# Designing a minibinder for a Janthinobacterium peptidoglycan binding protein

The site on this Janthinobacterium peptidoglycan binding protein mixes leucines and aromatic rings with acidic and basic side chains, spread over helices and a proline-rich N-terminal stretch. A binder has to cover the greasy parts without stranding polar groups away from water. All structures and binding outcomes here come from computer prediction; none is an experimental measurement.

The target sequence is MPQLPPELAYIWAWFTQLNQKRQCGMAVNSLTSTEILAWQVRHGIRFDPFEEAAIDRLDALFIYHQNKKDK

The starting 90-residue minibinder is QEEEEEEEESEEEIIYRLYKGLLSFLVLVDSEDFKRWIRRRYGDEEVVTKALRVRQKYREKGAKSEEAAEEAAREIVRIFREYREKKEKQ

Co-folded model of the target and the binder:
Amino acid sequence: MPQLPPELAYIWAWFTQLNQKRQCGMAVNSLTSTEILAWQVRHGIRFDPFEEAAIDRLDALFIYHQNKKDK
Amino acid sequence: QEEEEEEEESEEEIIYRLYKGLLSFLVLVDSEDFKRWIRRRYGDEEVVTKALRVRQKYREKGAKSEEAAEEAAREIVRIFREYREKKEKQ
Repeated sequence: MPQLPPELAYIWAWFTQLNQKRQCGMAVNSLTSTEILAWQVRHGIRFDPFEEAAIDRLDALFIYHQNKKDK
Repeated sequence: QEEEEEEEESEEEIIYRLYKGLLSFLVLVDSEDFKRWIRRRYGDEEVVTKALRVRQKYREKGAKSEEAAEEAAREIVRIFREYREKKEKQ
């Protein structure tokens, strides 16, 4: 497994936690803005625009590849 | 299982693609968002300037491939690592 630099590793950790909370059944849906916001409030975190865009990109890639796998 | 689309993606392969996507994001993100983010992390404008130059060179060369974006992102990661190592020796 390749290693992320520390500058990005924390965003990866955030995404992993969001992904685990998603708990989709057999169908995987995109994280909603409401879910992401609730997560931020629970953790006392406020994403900056870079972080928001990074999470959105990771989720889009996850959904794309996950749905491709399930076909 | 019948004909696949090339090969099936395992969970490990999906994770690897996400890793590459996040890495390449260092180059592909909006320049103002990147600039603000990096400046929050570094008080040293040398790191900021070097990273922004790498992004600029990528755009000026018309590089459009995923491989070119990834290569540029790895250069930015190298800049970050060198800065951290320099600070550790002080």

Each mutant is built on, and compared with, the template, meaning the best design so far. Swaps are always in the binder, and target residues are identified as such.

## Helix 1 along the target's surface

The first mutant combines Ile15Arg and Tyr19Gln. In the starting design, Ile15 rests on target Trp12, and Tyr19 on target Pro2 and Leu4. Predicted binding is improved, and this mutant becomes the template. Arg15 stays on Trp12, while Gln19 keeps Leu4 and trades Pro2 for Trp12. Farther away, binder Arg41 exchanges its salt bridge to target Glu51 for packing on target Glu7. A slimmer residue at 19 may fit better beside the tryptophan, but the two swaps cannot be judged separately here.

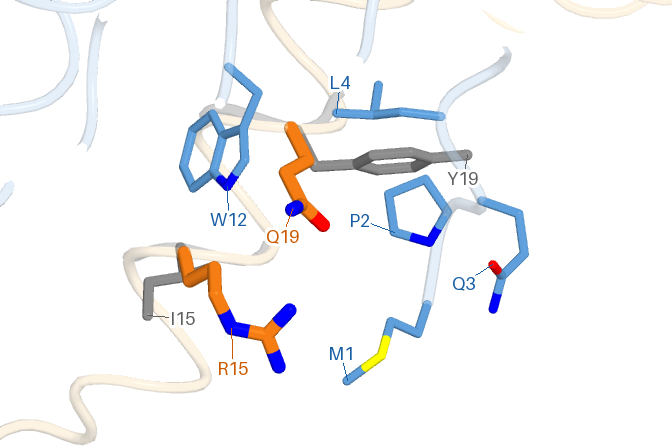
Tyr19Gln and Ile15Arg near target Pro2, Leu4 and Trp12, with old side chains in gray, new ones in orange and target residues in blue. These views use one predicted model apiece and draw its polar contacts as dashes; only those that persist from model to model count as bonds in the text.

Next come Glu9Tyr and Leu22Asn. Glu9 lies against target Lys69, and Leu22 sits among target Leu4, Leu8, Trp12 and Leu58. This mutant is predicted to bind far more weakly. Tyr9 touches target His65 and hydrogen-bonds to target Lys68, but Asn22 retains only Leu58. The likely cost is a short, polar amide in a hydrophobic pocket that offers little to replace its hydrogen bonds with water.

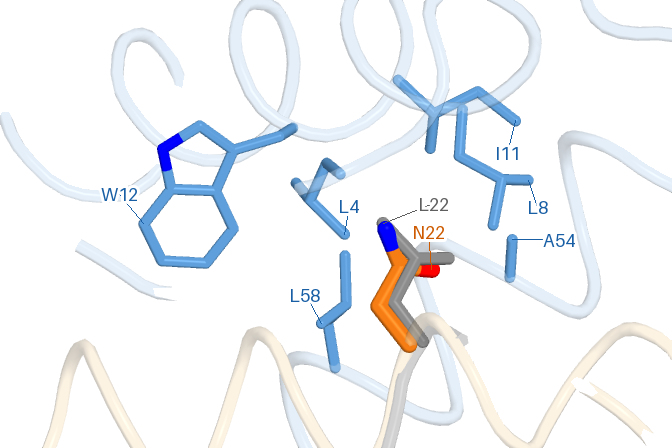
Leu22Asn among target Leu4, Leu8, Ile11, Trp12, Ala54 and Leu58.

Glu9Pro and Leu22Met alter the same two positions, by target Lys69 and in the pocket. Predicted binding is reduced. Pro9 only grazes Lys69, whereas Met22 keeps all of leucine's partners and adds target Ile11. Touching more residues does not guarantee a better fit: flexible methionine may be costlier to hold in place, or proline may disturb the start of helix 1.

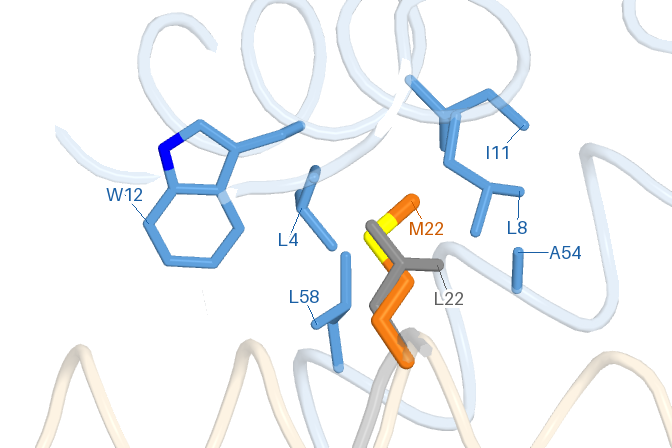
Leu22Met with target Leu4, Leu8, Ile11, Trp12, Ala54 and Leu58.

## Charged edges and the hydrophobic centre

Arg15Ile restores the original residue on target Trp12, while Arg40Glu changes a helix 2 residue that forms a salt bridge with target Asp48. Predicted binding is essentially unchanged. Ile15 still covers Trp12, and Glu40 puts a like charge near Asp48. Binder Arg41 leaves target Glu7 and regains its bridge to target Glu51, which may compensate. Water may also screen the repulsion. The template keeps both arginines.

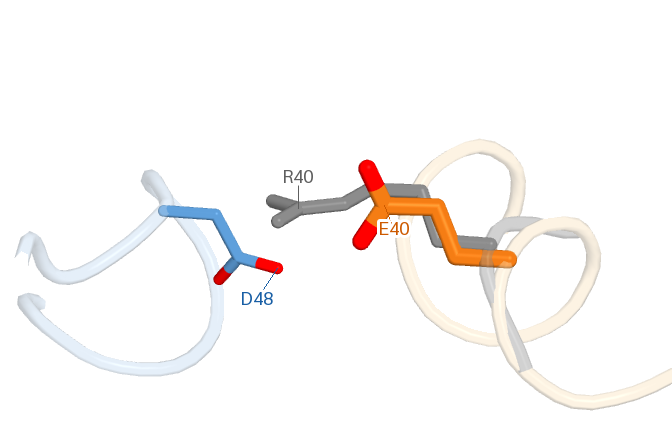
Arg40Glu beside target Asp48.

Arg15His is paired with Tyr16Phe, where the tyrosine lies on target Met1 and Pro2 and the arginine on target Trp12. There is no appreciable change in predicted binding. Both new residues keep the same partners, suggesting that neither the arginine's charge nor the tyrosine's hydroxyl is needed.

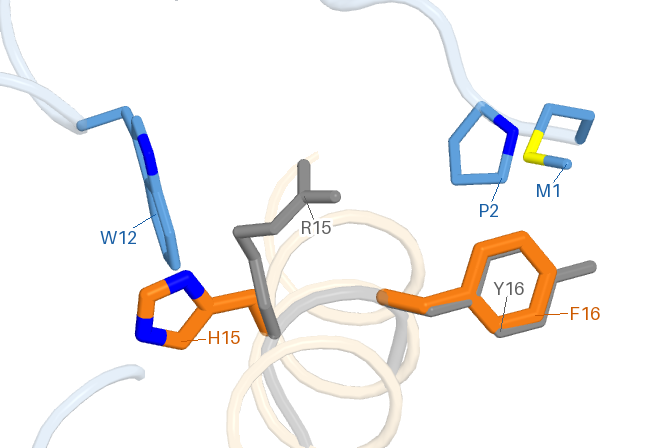
Tyr16Phe and Arg15His with target Met1, Pro2 and Trp12.

Leu22Val returns to the pocket, this time with Phe25Tyr. One helical turn along, Phe25 covers target Phe50, Ala53, Ala54 and Arg57. The pair is predicted to bind more weakly. Val22 touches target Leu4, Ala54 and Leu58 but loses Leu8 and Trp12, and Tyr25 loses Phe50 and Ala54. Binder Leu23 picks up target Leu4. Valine is probably too short, and tyrosine's hydroxyl may displace its ring; either could explain the decline.

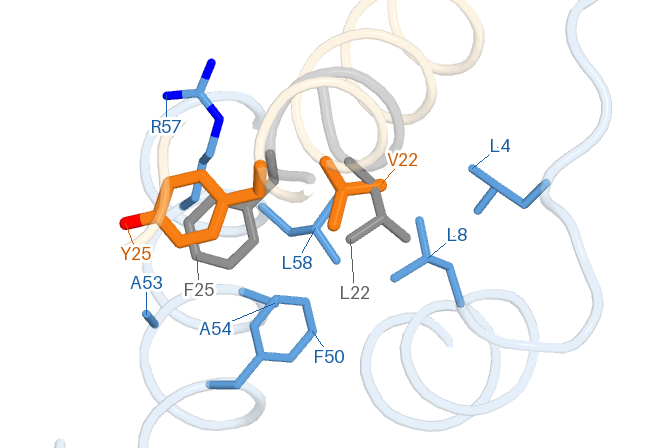
Leu22Val and Phe25Tyr with target Leu4, Leu8, Phe50, Ala53, Ala54, Arg57 and Leu58.

Another mutant carries Leu23Asp and Arg84Lys. Leu23 just brushes target Leu8, while Arg84, on helix 4, packs against target Pro6 and forms a salt bridge with target Glu7. Predicted binding is sharply reduced. The model cannot place this binder reliably, so there are no new contacts to interpret. Aspartate may be unwelcome beside the hydrophobic patch or destabilize the binder's fold, and lysine may not reproduce arginine's hold on Glu7.

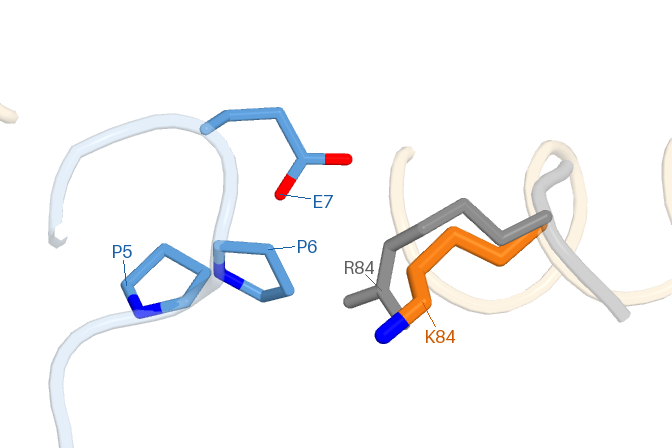
Arg84Lys near target Pro5, Pro6 and Glu7, with the mutant laid onto the template's pose.

## Helix 2 and its surroundings

Arg15Asp reverses the charge on target Trp12, and Tyr42Trp replaces a loop residue that both touches and hydrogen-bonds to target Glu7. Predicted binding stays about level. Asp15 remains against Trp12, Trp42 contacts Glu7 without the hydrogen bond, and binder Arg41 lets go of Glu7 and packs on target Tyr10. The tyrosine's bond seems dispensable, and position 15 appears indifferent to charge.

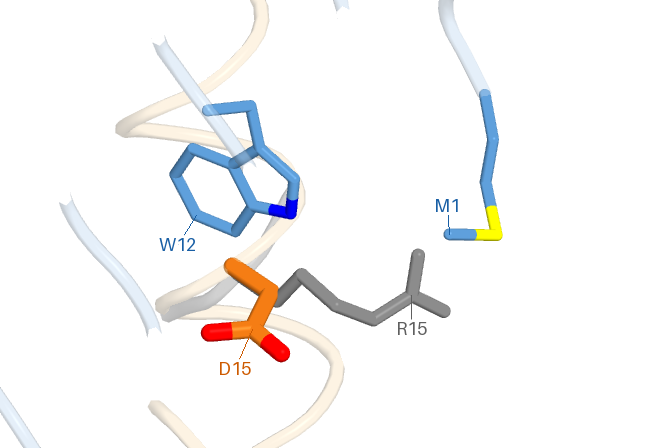
Arg15Asp with target Met1 and Trp12.

Trp37Met stands alone. The tryptophan lies against target Glu7, Leu8 and Phe50 and hydrogen-bonds to target Tyr10. The mutant is predicted to bind about as tightly as the template. Met37 keeps only Phe50, and the contacts do not explain why losing the rest costs so little.

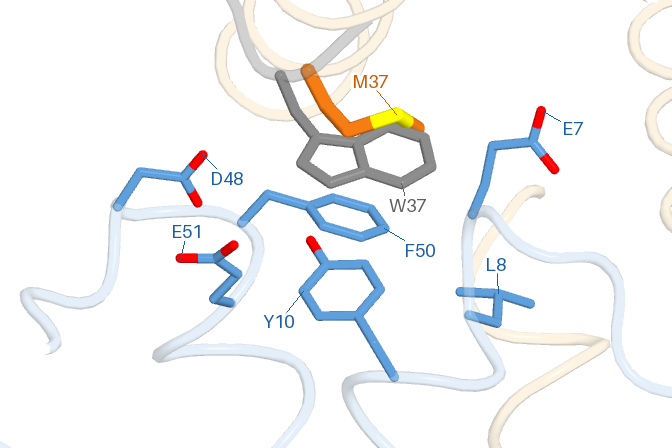
Trp37Met amid target Glu7, Leu8, Tyr10, Asp48, Phe50 and Glu51.

Back on helix 1, Leu22Lys changes the pocket residue, and Leu28Tyr one that barely reaches target Arg57. A much weaker interaction is predicted. The binder shifts position, and neither new residue holds a consistent contact. Binder Ile14 also loses target His65, and binder Tyr16 loses target Met1 and Pro2. The cost of burying a charge in the hydrophobic pocket probably drives the shift, though Tyr28 may contribute.

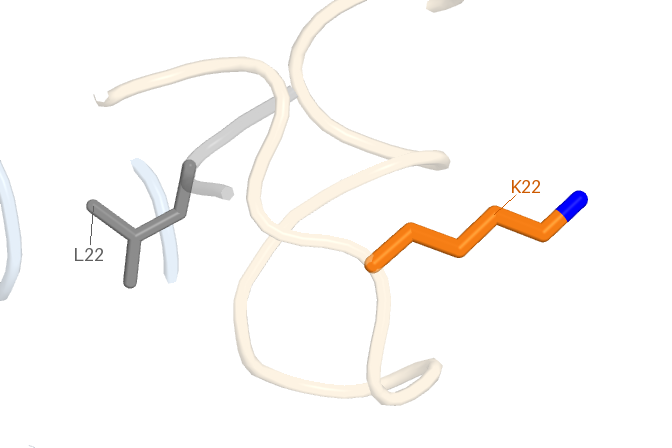
Leu22Lys, with the template laid onto the new pose and no target residue close enough to draw.

Asp33Glu lengthens a side chain resting on target Pro49, while Lys57Glu, on binder helix 3, alters one with no lasting target contact. Predicted binding hardly moves. Glu33 still meets Pro49 and Glu57 stays uninvolved, as might be expected for a conservative swap and a remote one.

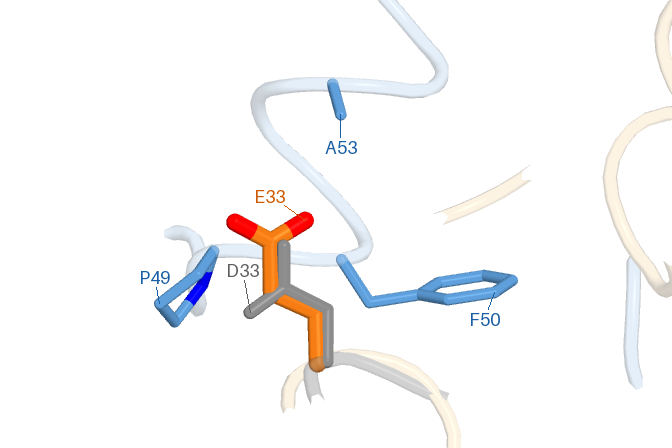
Asp33Glu near target Pro49, Phe50 and Ala53.

## The target's Phe50–Arg57 stretch and the periphery

Phe25His is a single swap of the ring that covers target Phe50, Ala53, Ala54 and Arg57. This mutant is predicted to bind more tightly and takes over as the template. His25 keeps those partners and adds hydrogen bonds to target Arg57 and to the backbone of target Phe50 and Ala54. Binder Leu28 now packs on target Arg57, and binder Phe34 on target Phe50. Histidine's ring nitrogens can donate and accept hydrogen bonds, so it probably satisfies polar groups that phenylalanine merely covers, without tyrosine's extra length.

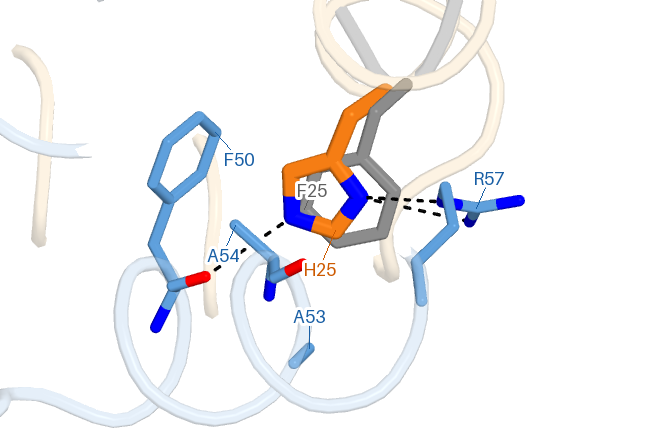
Phe25His with target Phe50, Ala53, Ala54 and Arg57.

On this template, Gln19Val is combined with Arg41Lys. Gln19 touches target Leu4 and Trp12, and Arg41 touches target Glu7 and Tyr10. Predicted binding is about the same. Val19 keeps both partners, while Lys41 drops Glu7 and hydrogen-bonds to Tyr10. Since valine appears to serve as well as glutamine, the first mutant's gain may owe more to removing the bulky tyrosine than to adding an amide.

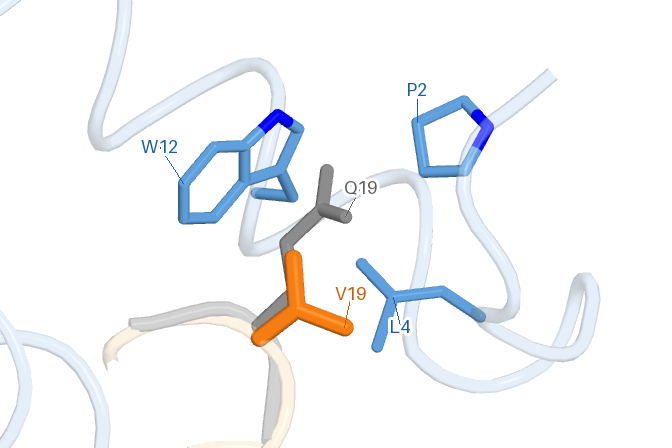
Gln19Val with target Pro2, Leu4 and Trp12.

Ser10Ile and Glu12Leu put hydrophobic side chains where the old ones only skim target Lys69 and Met1, respectively. The swaps leave predicted binding virtually unchanged. Ile10 settles against Lys69, and Leu12 finds no regular partner. These positions are probably too exposed for extra hydrophobic surface to help.

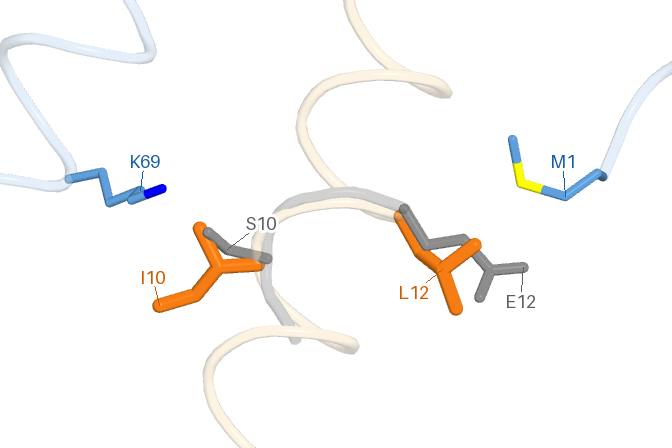
Ser10Ile and Glu12Leu with target Met1 and Lys69.

Glu4Asp and Ala63Asp change two loop residues, neither in sustained contact with the target. No real difference in binding is predicted. The aspartates also stay clear of the interface, presumably facing water.

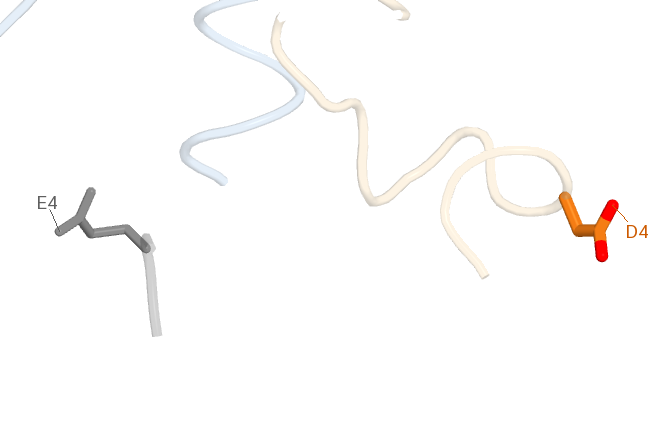
Glu4Asp, with the template laid onto the new pose and no target residue near enough to show.

Tyr16Leu replaces the ring lying on target Met1 and Pro2. Predicted binding remains much as it was. Leu16 touches both, so this contact seems to need no aromatic ring.

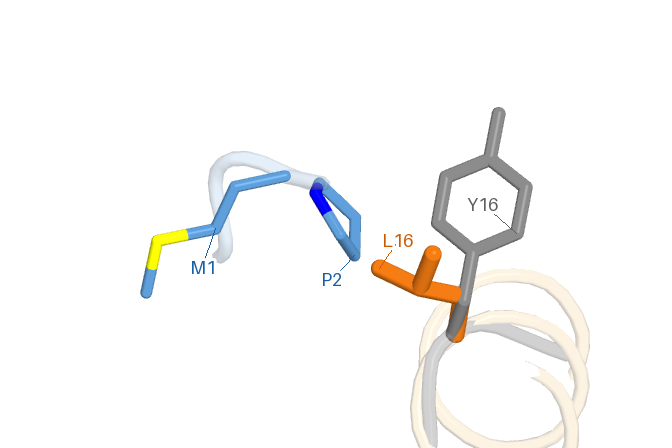
Tyr16Leu beside target Met1 and Pro2.

## The whole interface

The best design carries Ile15Arg, Tyr19Gln and Phe25His. It is predicted to bind more tightly than the starting design, with a confidently modelled interface.

Its sequence is QEEEEEEEESEEEIRYRLQKGLLSHLVLVDSEDFKRWIRRRYGDEEVVTKALRVRQKYREKGAKSEEAAEEAAREIVRIFREYREKKEKQ

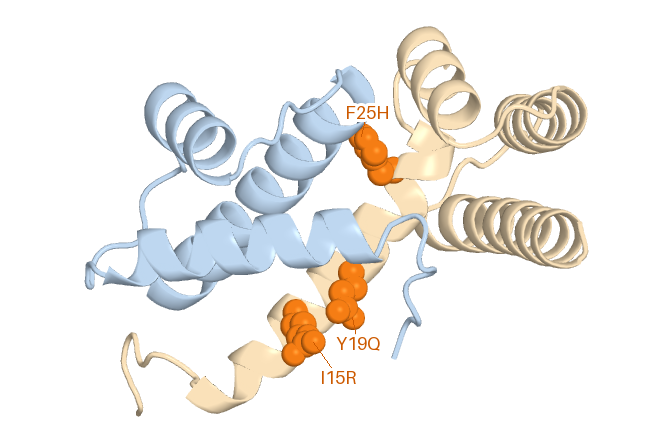
The final complex, with the target in pale blue, the binder in pale orange and side chains that differ from the start as orange spheres.

The predictions favor a hydrophobic centre on binder helix 1. Leu22 fills the pocket of target Leu4, Leu8, Trp12 and Leu58, and every mutant replacing it fares worse, most severely with asparagine or lysine, although each also carries a second swap. Binder Leu18, never varied, lies against target Trp12, Phe15, Leu58, Leu61 and Phe62.

At binder position 25, the predictions favor histidine, a compact ring that both packs and hydrogen-bonds along target Phe50 to Arg57. This is the only gain traced to a single swap. Position 19 seems to suit a side chain smaller than tyrosine, either glutamine or valine. Binder Leu23 and Arg84 are best kept, since changing them together to aspartate and lysine brings a large predicted loss.

Binder positions 15, 16, 33, 37 and 40 to 42 tolerate the alternatives tried, and extra hydrophobic bulk at the edge brings no predicted gain. Above all, the predictions argue against putting polar or charged side chains into the target's leucine-lined pocket.